The starting design is a 94-residue helical minibinder that sits against a helical face of its target, a DUF3791 domain-containing protein from Prevotella.

Target sequence: MNEDSTQIIKSARCARVIQTLSTMYGISLSEATDMYYNSETSNMIEEGVADLHCRSEKYLSEEIWKEVHETN

Starting binder sequence: MSVEELVEKAYARLLKRIRKEAKTTEDIYKIFREEVEKLVSLEHPLVKEMLRFIRSILEKASEEGKKKAKKLLRRAELVFVVYLRALLQEKEAQ

Co-folded model of the target and the binder:
């Protein structure tokens, strides 16, 4: 039970961020998935660094986009 | 049974089989491939895209060492969940 619940919760947040990234920037789900997977931001989200796991999908998607495309 | 229900069942069975049957990374590849093949006949654009993506990941994972292969399998699982979510949202929009 706990293993299934934990996996579903982690996957659901990741899926929500990836979907949001795809919608906000008009990229395919495959492109958004690769972008999320390769980002340092996603590693930090999954580790719970700086309470990133508590931030909105919009905020996280914007951070991933900025990481990949710019670093101001 | 609907497309999203078939994909959801395949994902749930995948997770259950990996937990109960898999002892090696190679076992996980086999299970992934078997469950994905059950979905090949579905005529839905999102499912076809998901399958192409997962197959590409599994092919690369079979070429890698154990550590990299485990990471690639996590990526394939993520693809499954992302596309299942997209299917569910599409149905709700109908």
């Amino acid at each position: 039970m706990n293993e299934d619940s934990t996996q579903i919760i982690k996957s659901a947040r990741c899926a929500r961020v990836i979907q949001t990234l795809s919608t906000m920037y008009g990229i395919s789900l495959s492109e958004a998935t690769d972008m999320y997977y390769n980002s340092e931001t996603s590693n930090m989200i999954e580790e719970g660094v700086a309470d990133l796991h508590c931030r909105s999908e919009k905020y996280l998607s914007e951070e991933i986009w900025k990481e990949v495309h710019e670093t101001n | 049974m609907s497309v999203e229900e078939l994909v959801e069942k395949a994902y749930a069975r995948l997770l259950k089989r990996i937990r109960k049957e898999a002892k090696t990374t190679e076992d996980i590849y086999k299970i992934f491939r078997e469950e994905v093949e059950k979905l090949v006949s579905l005529e839905h654009p999102l499912v076809k895209e998901m399958l192409r993506f997962i197959r590409s990941i599994l092919e690369k994972a079979s070429e890698e060492g154990k550590k990299k292969a485990k990471k690639l399998l996590r990526r394939a699982e993520l693809v499954f969940v992302v596309y299942l979510r997209a299917l569910l949202q599409e149905k709700e929009a109908q």

All structures and effects on binding are computed, reflecting how a predictive model judges the interface, and none is measured.

Binder helix 4 supplies most of the contact. Its Leu78, Val81, Val82 and Tyr83 lie against a largely nonpolar surface formed by target Ser11, Cys14, Ala15, Ile18, Leu29 and Tyr36. Around them, binder Arg19, Arg74 and Arg75 form salt bridges with target Asp4, Glu46 and Asp34, respectively. Every change below is made in the binder and compared with the current lead, initially the starting design.

With p.Val82Asn, the modelled complex seems more loosely bound. Binder Val82 rests against target Ala15, Ile18 and Leu29, whereas the asparagine variant cannot be placed on the target with confidence. A polar amide is probably a poor match for these hydrocarbon side chains, which offer it no hydrogen-bond partner. Valine stays.

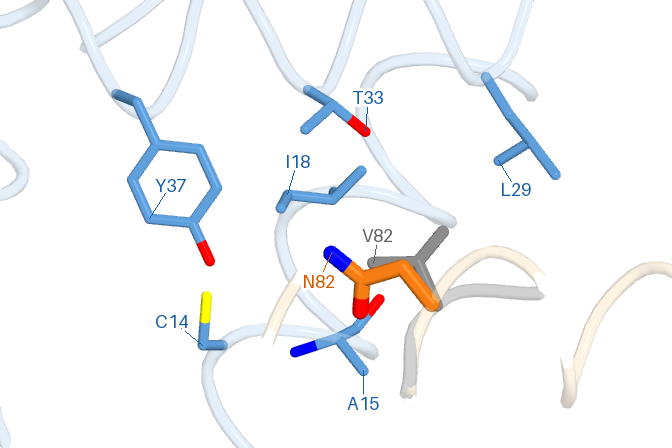
The p.Val82Asn change, with the old side chain in gray, the new one in orange, and target residues including Ala15, Ile18 and Leu29 in blue. Only one of the repeated predictions is pictured each time, with dashes for its possible hydrogen bonds; only those that persist from model to model count as bonds in the text.

The predicted effect of p.Arg19Leu on this binder is to raise affinity. Arg19, in binder helix 1, pairs with target Asp4, while leucine has no lasting contact. Along the same helix, however, Glu8 and Tyr11 now meet target Ile8, and Tyr11 hydrogen-bonds to target Gln7. Binder Lys71 loses a backbone hydrogen bond with target Tyr37, and binder Arg85 leaves target Ala15. The gain may therefore be indirect, arising from how helix 1 settles. This variant becomes the current lead.

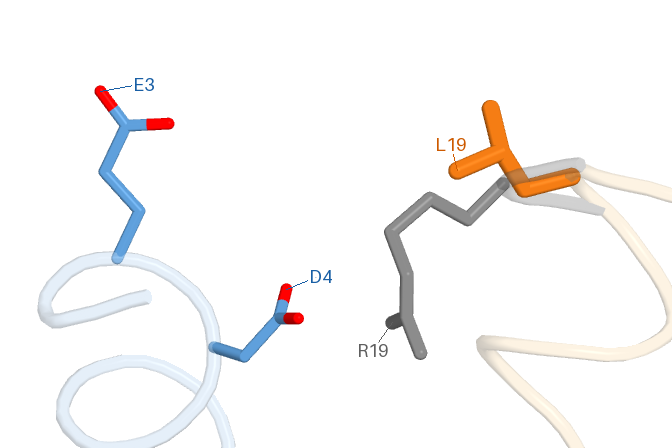
The p.Arg19Leu change with target Glu3 and Asp4.

When p.Tyr11Ser is put into the binder, predicted affinity for the target falls. Binder Tyr11 lies across target Gln7, Ile8 and Ser11 and hydrogen-bonds to the two polar members of that group. Its replacement only grazes Ile8. Although binder Glu77 gains a hydrogen bond to target Ser11, a hydroxyl on so short a side chain apparently cannot replace the ring's reach and surface. Tyrosine is retained.

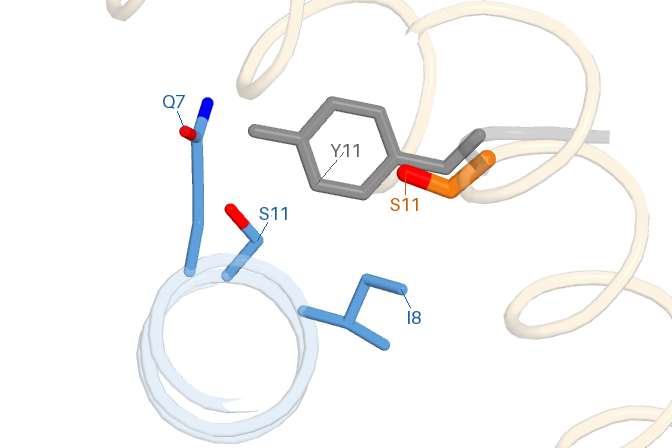
The p.Tyr11Ser change beside target Gln7, Ile8 and Ser11.

With p.Tyr11Phe and p.Arg85Gly together, the predicted complex seems far more loosely bound. Phenylalanine preserves the ring's packing but, lacking a hydroxyl, loses the hydrogen bonds to target Gln7 and Ser11. In helix 4, binder Arg85 leans on target Arg16 and hydrogen-bonds to target Gln19; glycine scarcely reaches Gln19 and may also destabilize the helix. The two contributions cannot be separated, and neither change is kept.

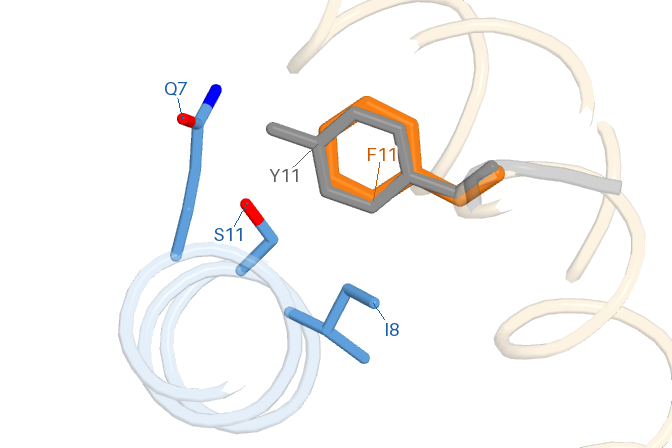
The p.Tyr11Phe change beside target Gln7, Ile8 and Ser11.

The computed effect of p.Glu49Thr is to lower affinity. Glu49, in binder helix 3, only brushes target Ser30, and threonine makes no persistent contact, so the contacts explain little. Threonine's branching near the backbone may suit the helix less well. The current lead stands.

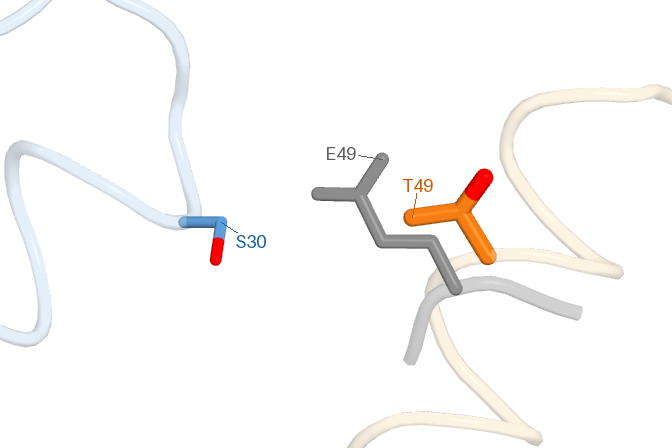
The p.Glu49Thr change with target Ser30.

When p.Arg75Leu enters the binder, modelled affinity roughly holds. Binder Arg75 forms a salt bridge with target Asp34 and lies against target Tyr37, and leucine keeps only the latter contact. This suggests that the charge pair adds little, or that nonpolar packing on the ring makes up for it. With no clear gain, arginine remains.

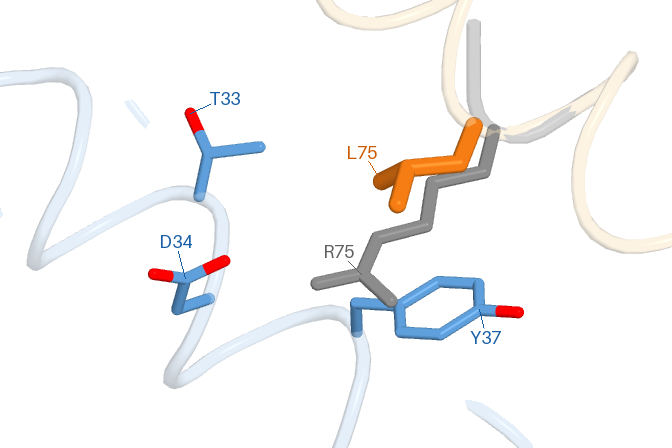
The p.Arg75Leu change near target Thr33, Asp34 and Tyr37.

With p.Arg85Leu, the computed complex seems more loosely bound. Leucine rests on target Gln19 but gives up arginine's hydrogen bond to that residue and its packing against target Arg16. A shorter, branched side chain may span this polar part of the site less well than a long, flexible one. The change is dropped.

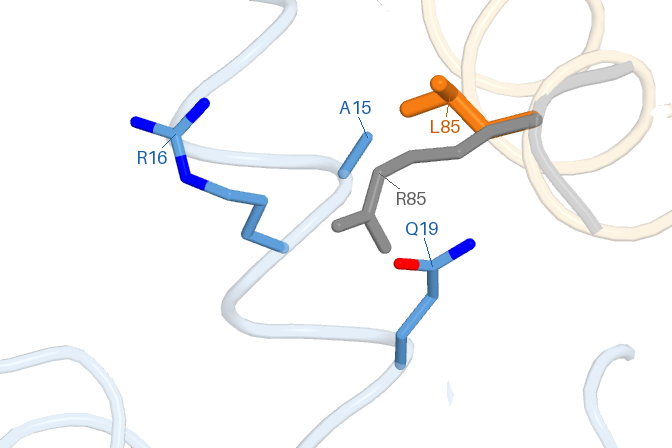
The p.Arg85Leu change near target Ala15, Arg16 and Gln19.

The predicted effect of p.Glu49Met is to lower affinity sharply. Binder Glu49 has only a glancing contact with target Ser30, yet the methionine variant yields no reliable binding arrangement. Direct contacts do not account for this. Since methionine suits helices well, the loss of negative charge, shared with the threonine variant, is a possible common cause. Glutamate stays.

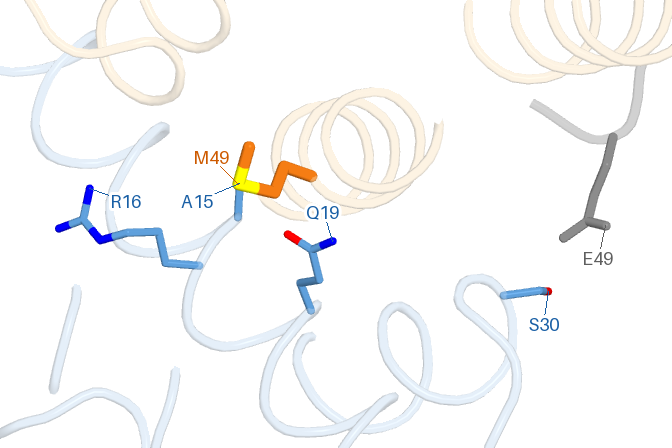
The p.Glu49Met variant overlaid on the earlier design's pose, with target Ala15, Arg16, Gln19 and Ser30.

When p.Glu77Ser is introduced, expected affinity for the target falls. Glu77, in binder helix 4, hydrogen-bonds to target Gln7, whereas serine finds no stable partner on the target. Serine can form hydrogen bonds but is probably too short to reach this amide, and it is not carried forward.

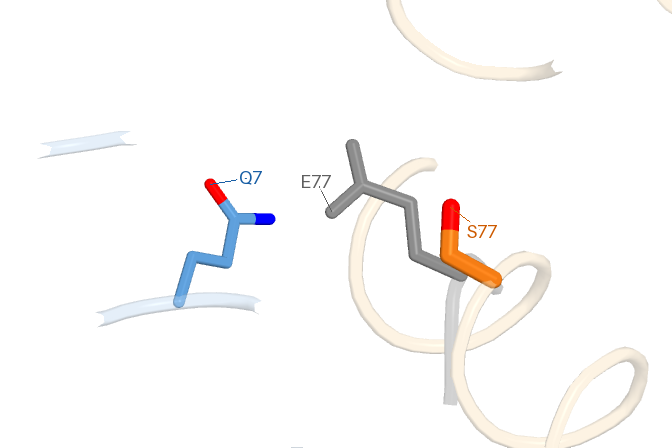
The p.Glu77Ser change with target Gln7.

With p.Tyr83His, the modelled complex seems less tightly bound. Binder Tyr83 sits against target Leu29 and hydrogen-bonds to the backbone of target Ser30. Histidine keeps the Leu29 contact but loses the bond, and binder Phe53 also comes away from target Thr33. The smaller ring likely cannot extend a polar group as far as tyrosine does. The current lead is unchanged.

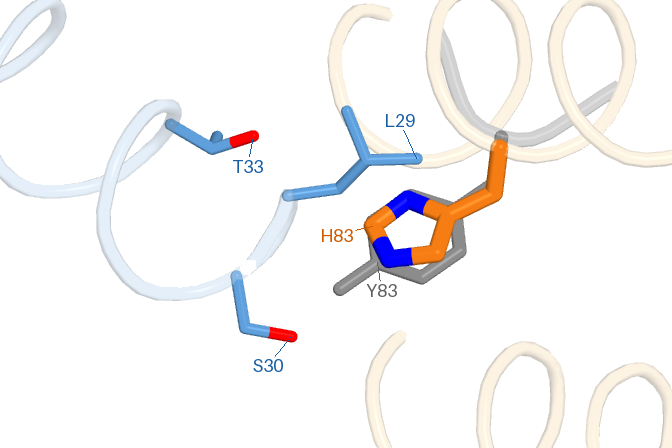
The p.Tyr83His change beside target Leu29, Ser30 and Thr33.

The computed effect of p.Glu8Tyr with p.Arg85His is to lower affinity greatly. Binder Glu8 touches target Ile8, a contact that tyrosine does not maintain. Binder His85 lies against target Ala15 and Arg16 but lacks arginine's hydrogen bond to target Gln19. Binder Tyr11 also loses its bonds to target Gln7 and Ser11 and its packing on Ile8, suggesting that helix 1 is unseated. Either change could be responsible, and both are discarded.

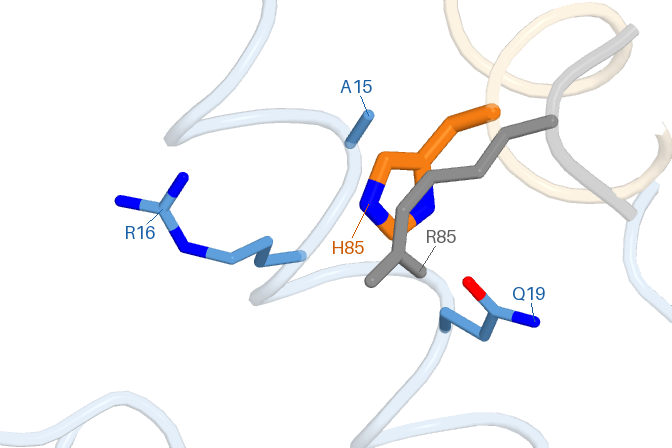
The p.Arg85His change near target Ala15, Arg16 and Gln19.

When p.Arg74Gln is put into the binder, predicted affinity falls steeply. Arg74, in binder helix 4, runs alongside target Gln7 and forms a salt bridge with target Glu46. The glutamine variant's placement is too uncertain for contacts to be assigned. Glutamine is both shorter and neutral, so lost reach, lost charge or both may matter. Arginine is kept.

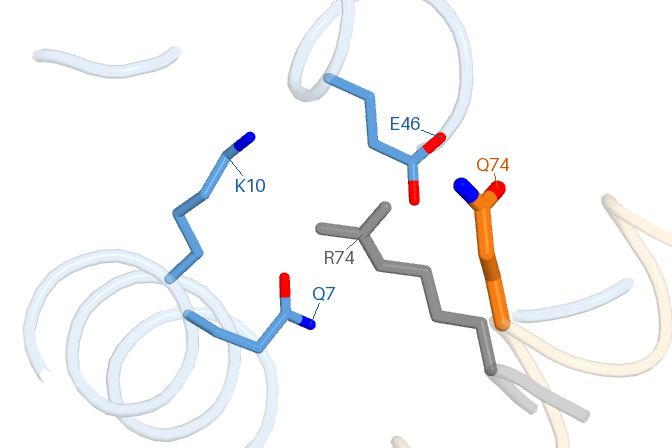
The p.Arg74Gln change with target Gln7, Lys10 and Glu46.

With p.Glu77Leu, the modelled complex seems much more loosely bound. Leucine's side chain cannot reproduce the hydrogen bond from binder Glu77 to target Gln7, and no dependable bound structure emerges. Together with the serine variant, this suggests that the position needs both length and polarity. The change is rejected.

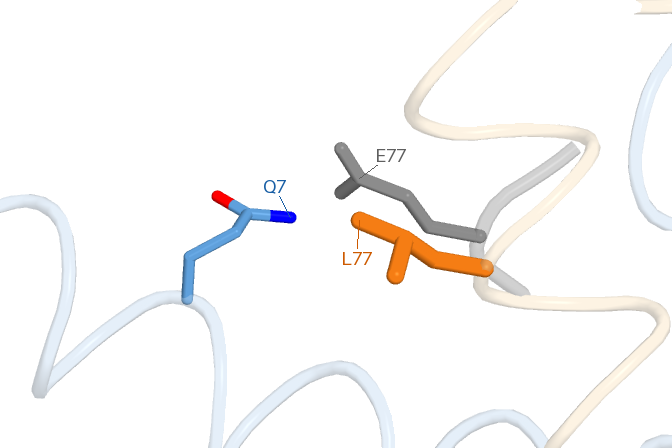
The p.Glu77Leu change with target Gln7.

The predicted effect of p.Phe53Leu is to leave affinity about unchanged. In the current lead, Phe53 of binder helix 3 rests on target Thr33, while leucine merely skims target Ser30. The aromatic ring appears to contribute little against these small polar residues. Phenylalanine stays, as leucine brings no clear benefit.

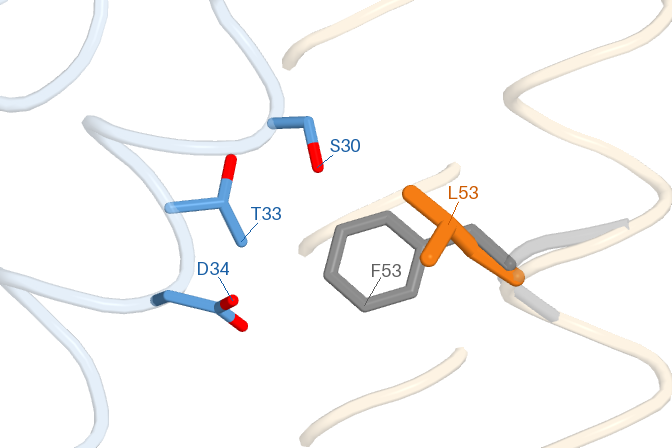
The p.Phe53Leu change near target Ser30, Thr33 and Asp34.

When p.Tyr29Phe and p.Val82Leu enter the binder together, predicted affinity rises markedly. Binder position 29, in helix 2, has no sustained target contact with either ring. At binder position 82, valine meets target Ala15 and Ile18 in the current lead, and leucine extends this to target Gln19 and Leu29. Binder Leu78 also gains contact with target Ala15. Fuller occupation of this nonpolar patch is a plausible explanation, consistent with the asparagine result, although neither change is tested alone. Both are carried forward in what is now the current lead.

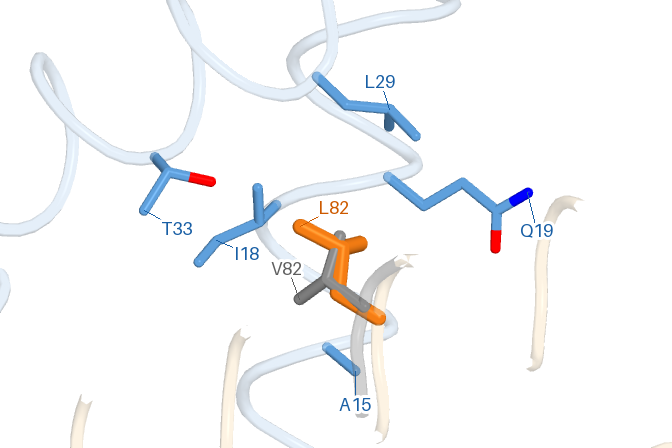
The p.Val82Leu change among target Ala15, Ile18, Gln19, Leu29 and Thr33.

With p.Arg74Glu and p.Arg85Met, the computed complex seems far more loosely bound. Binder Arg74 lies against target Gln7 in the current lead, whereas glutamate hardly meets it and may be repelled by target Glu46, arginine's earlier partner. Binder Met85 trades packing on target Arg16 and the hydrogen bond to target Gln19 for faint contact with those residues and target Ala15. This variant alone cannot apportion the loss, and neither change is adopted.

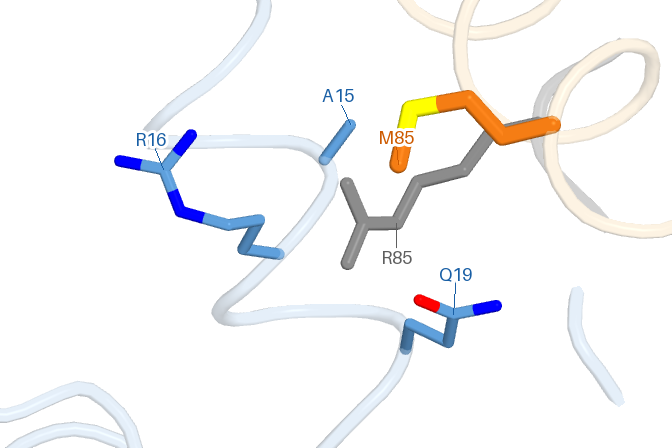
The p.Arg85Met change near target Ala15, Arg16 and Gln19.

The modelled effect of p.Phe53Met with p.Arg85Met is to keep affinity about the same. Binder Met53 covers target Ser30 and Thr33, as phenylalanine does in the current lead. Binder Met85 again only brushes target Ala15, Arg16 and Gln19, while binder Leu78 gains contact with target Ser11. Methionine thus appears tolerable at position 85, which points to p.Arg74Glu as the main liability in the preceding variant, unless p.Phe53Met compensates here. The current lead is retained.

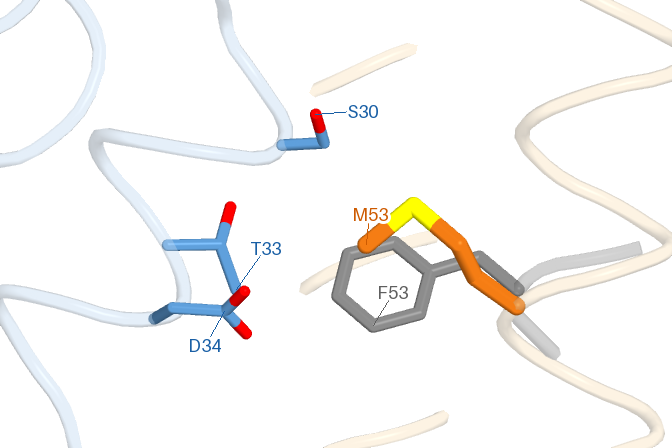
The p.Phe53Met change near target Ser30, Thr33 and Asp34.

The best design overall carries p.Arg19Leu, p.Tyr29Phe and p.Val82Leu. It is predicted to bind far better than the starting design, and its interface is modelled with confidence.

Final binder sequence: MSVEELVEKAYARLLKRILKEAKTTEDIFKIFREEVEKLVSLEHPLVKEMLRFIRSILEKASEEGKKKAKKLLRRAELVFVLYLRALLQEKEAQ

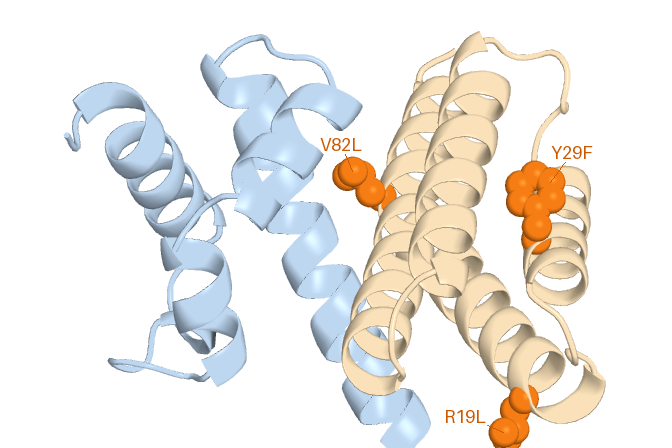
The whole final complex, with the target in pale blue, the binder in pale orange, and side chains that differ from the start as orange spheres.

For this target, the predictions favor a nonpolar core on binder helix 4, where Leu78, Val81 and Leu82 cover target Ser11, Cys14, Ala15, Ile18 and Leu29. Binder position 82 suits an aliphatic side chain, with leucine, tested alongside binder Phe29, faring best. Around the core, they favor tyrosines that both pack and hydrogen-bond: binder Tyr11 at target Gln7, Ile8 and Ser11, and binder Tyr83 at target Leu29 and Ser30. Leucine is preferred to a salt-bridging arginine at binder position 19.

The predictions also favor keeping binder Arg74 against target Gln7, along with binder Glu49 and Glu77, although neither glutamate is among the final interface contacts. Binder position 85 appears to need a long, flexible side chain near target Arg16 and Gln19, whereas positions 53 and 75 accept the nonpolar replacements tried. The binder changes to avoid are a polar amide at 82, smaller side chains at 11 or 83, leucine at 85, and loss of the charged residues at 49, 74 or 77.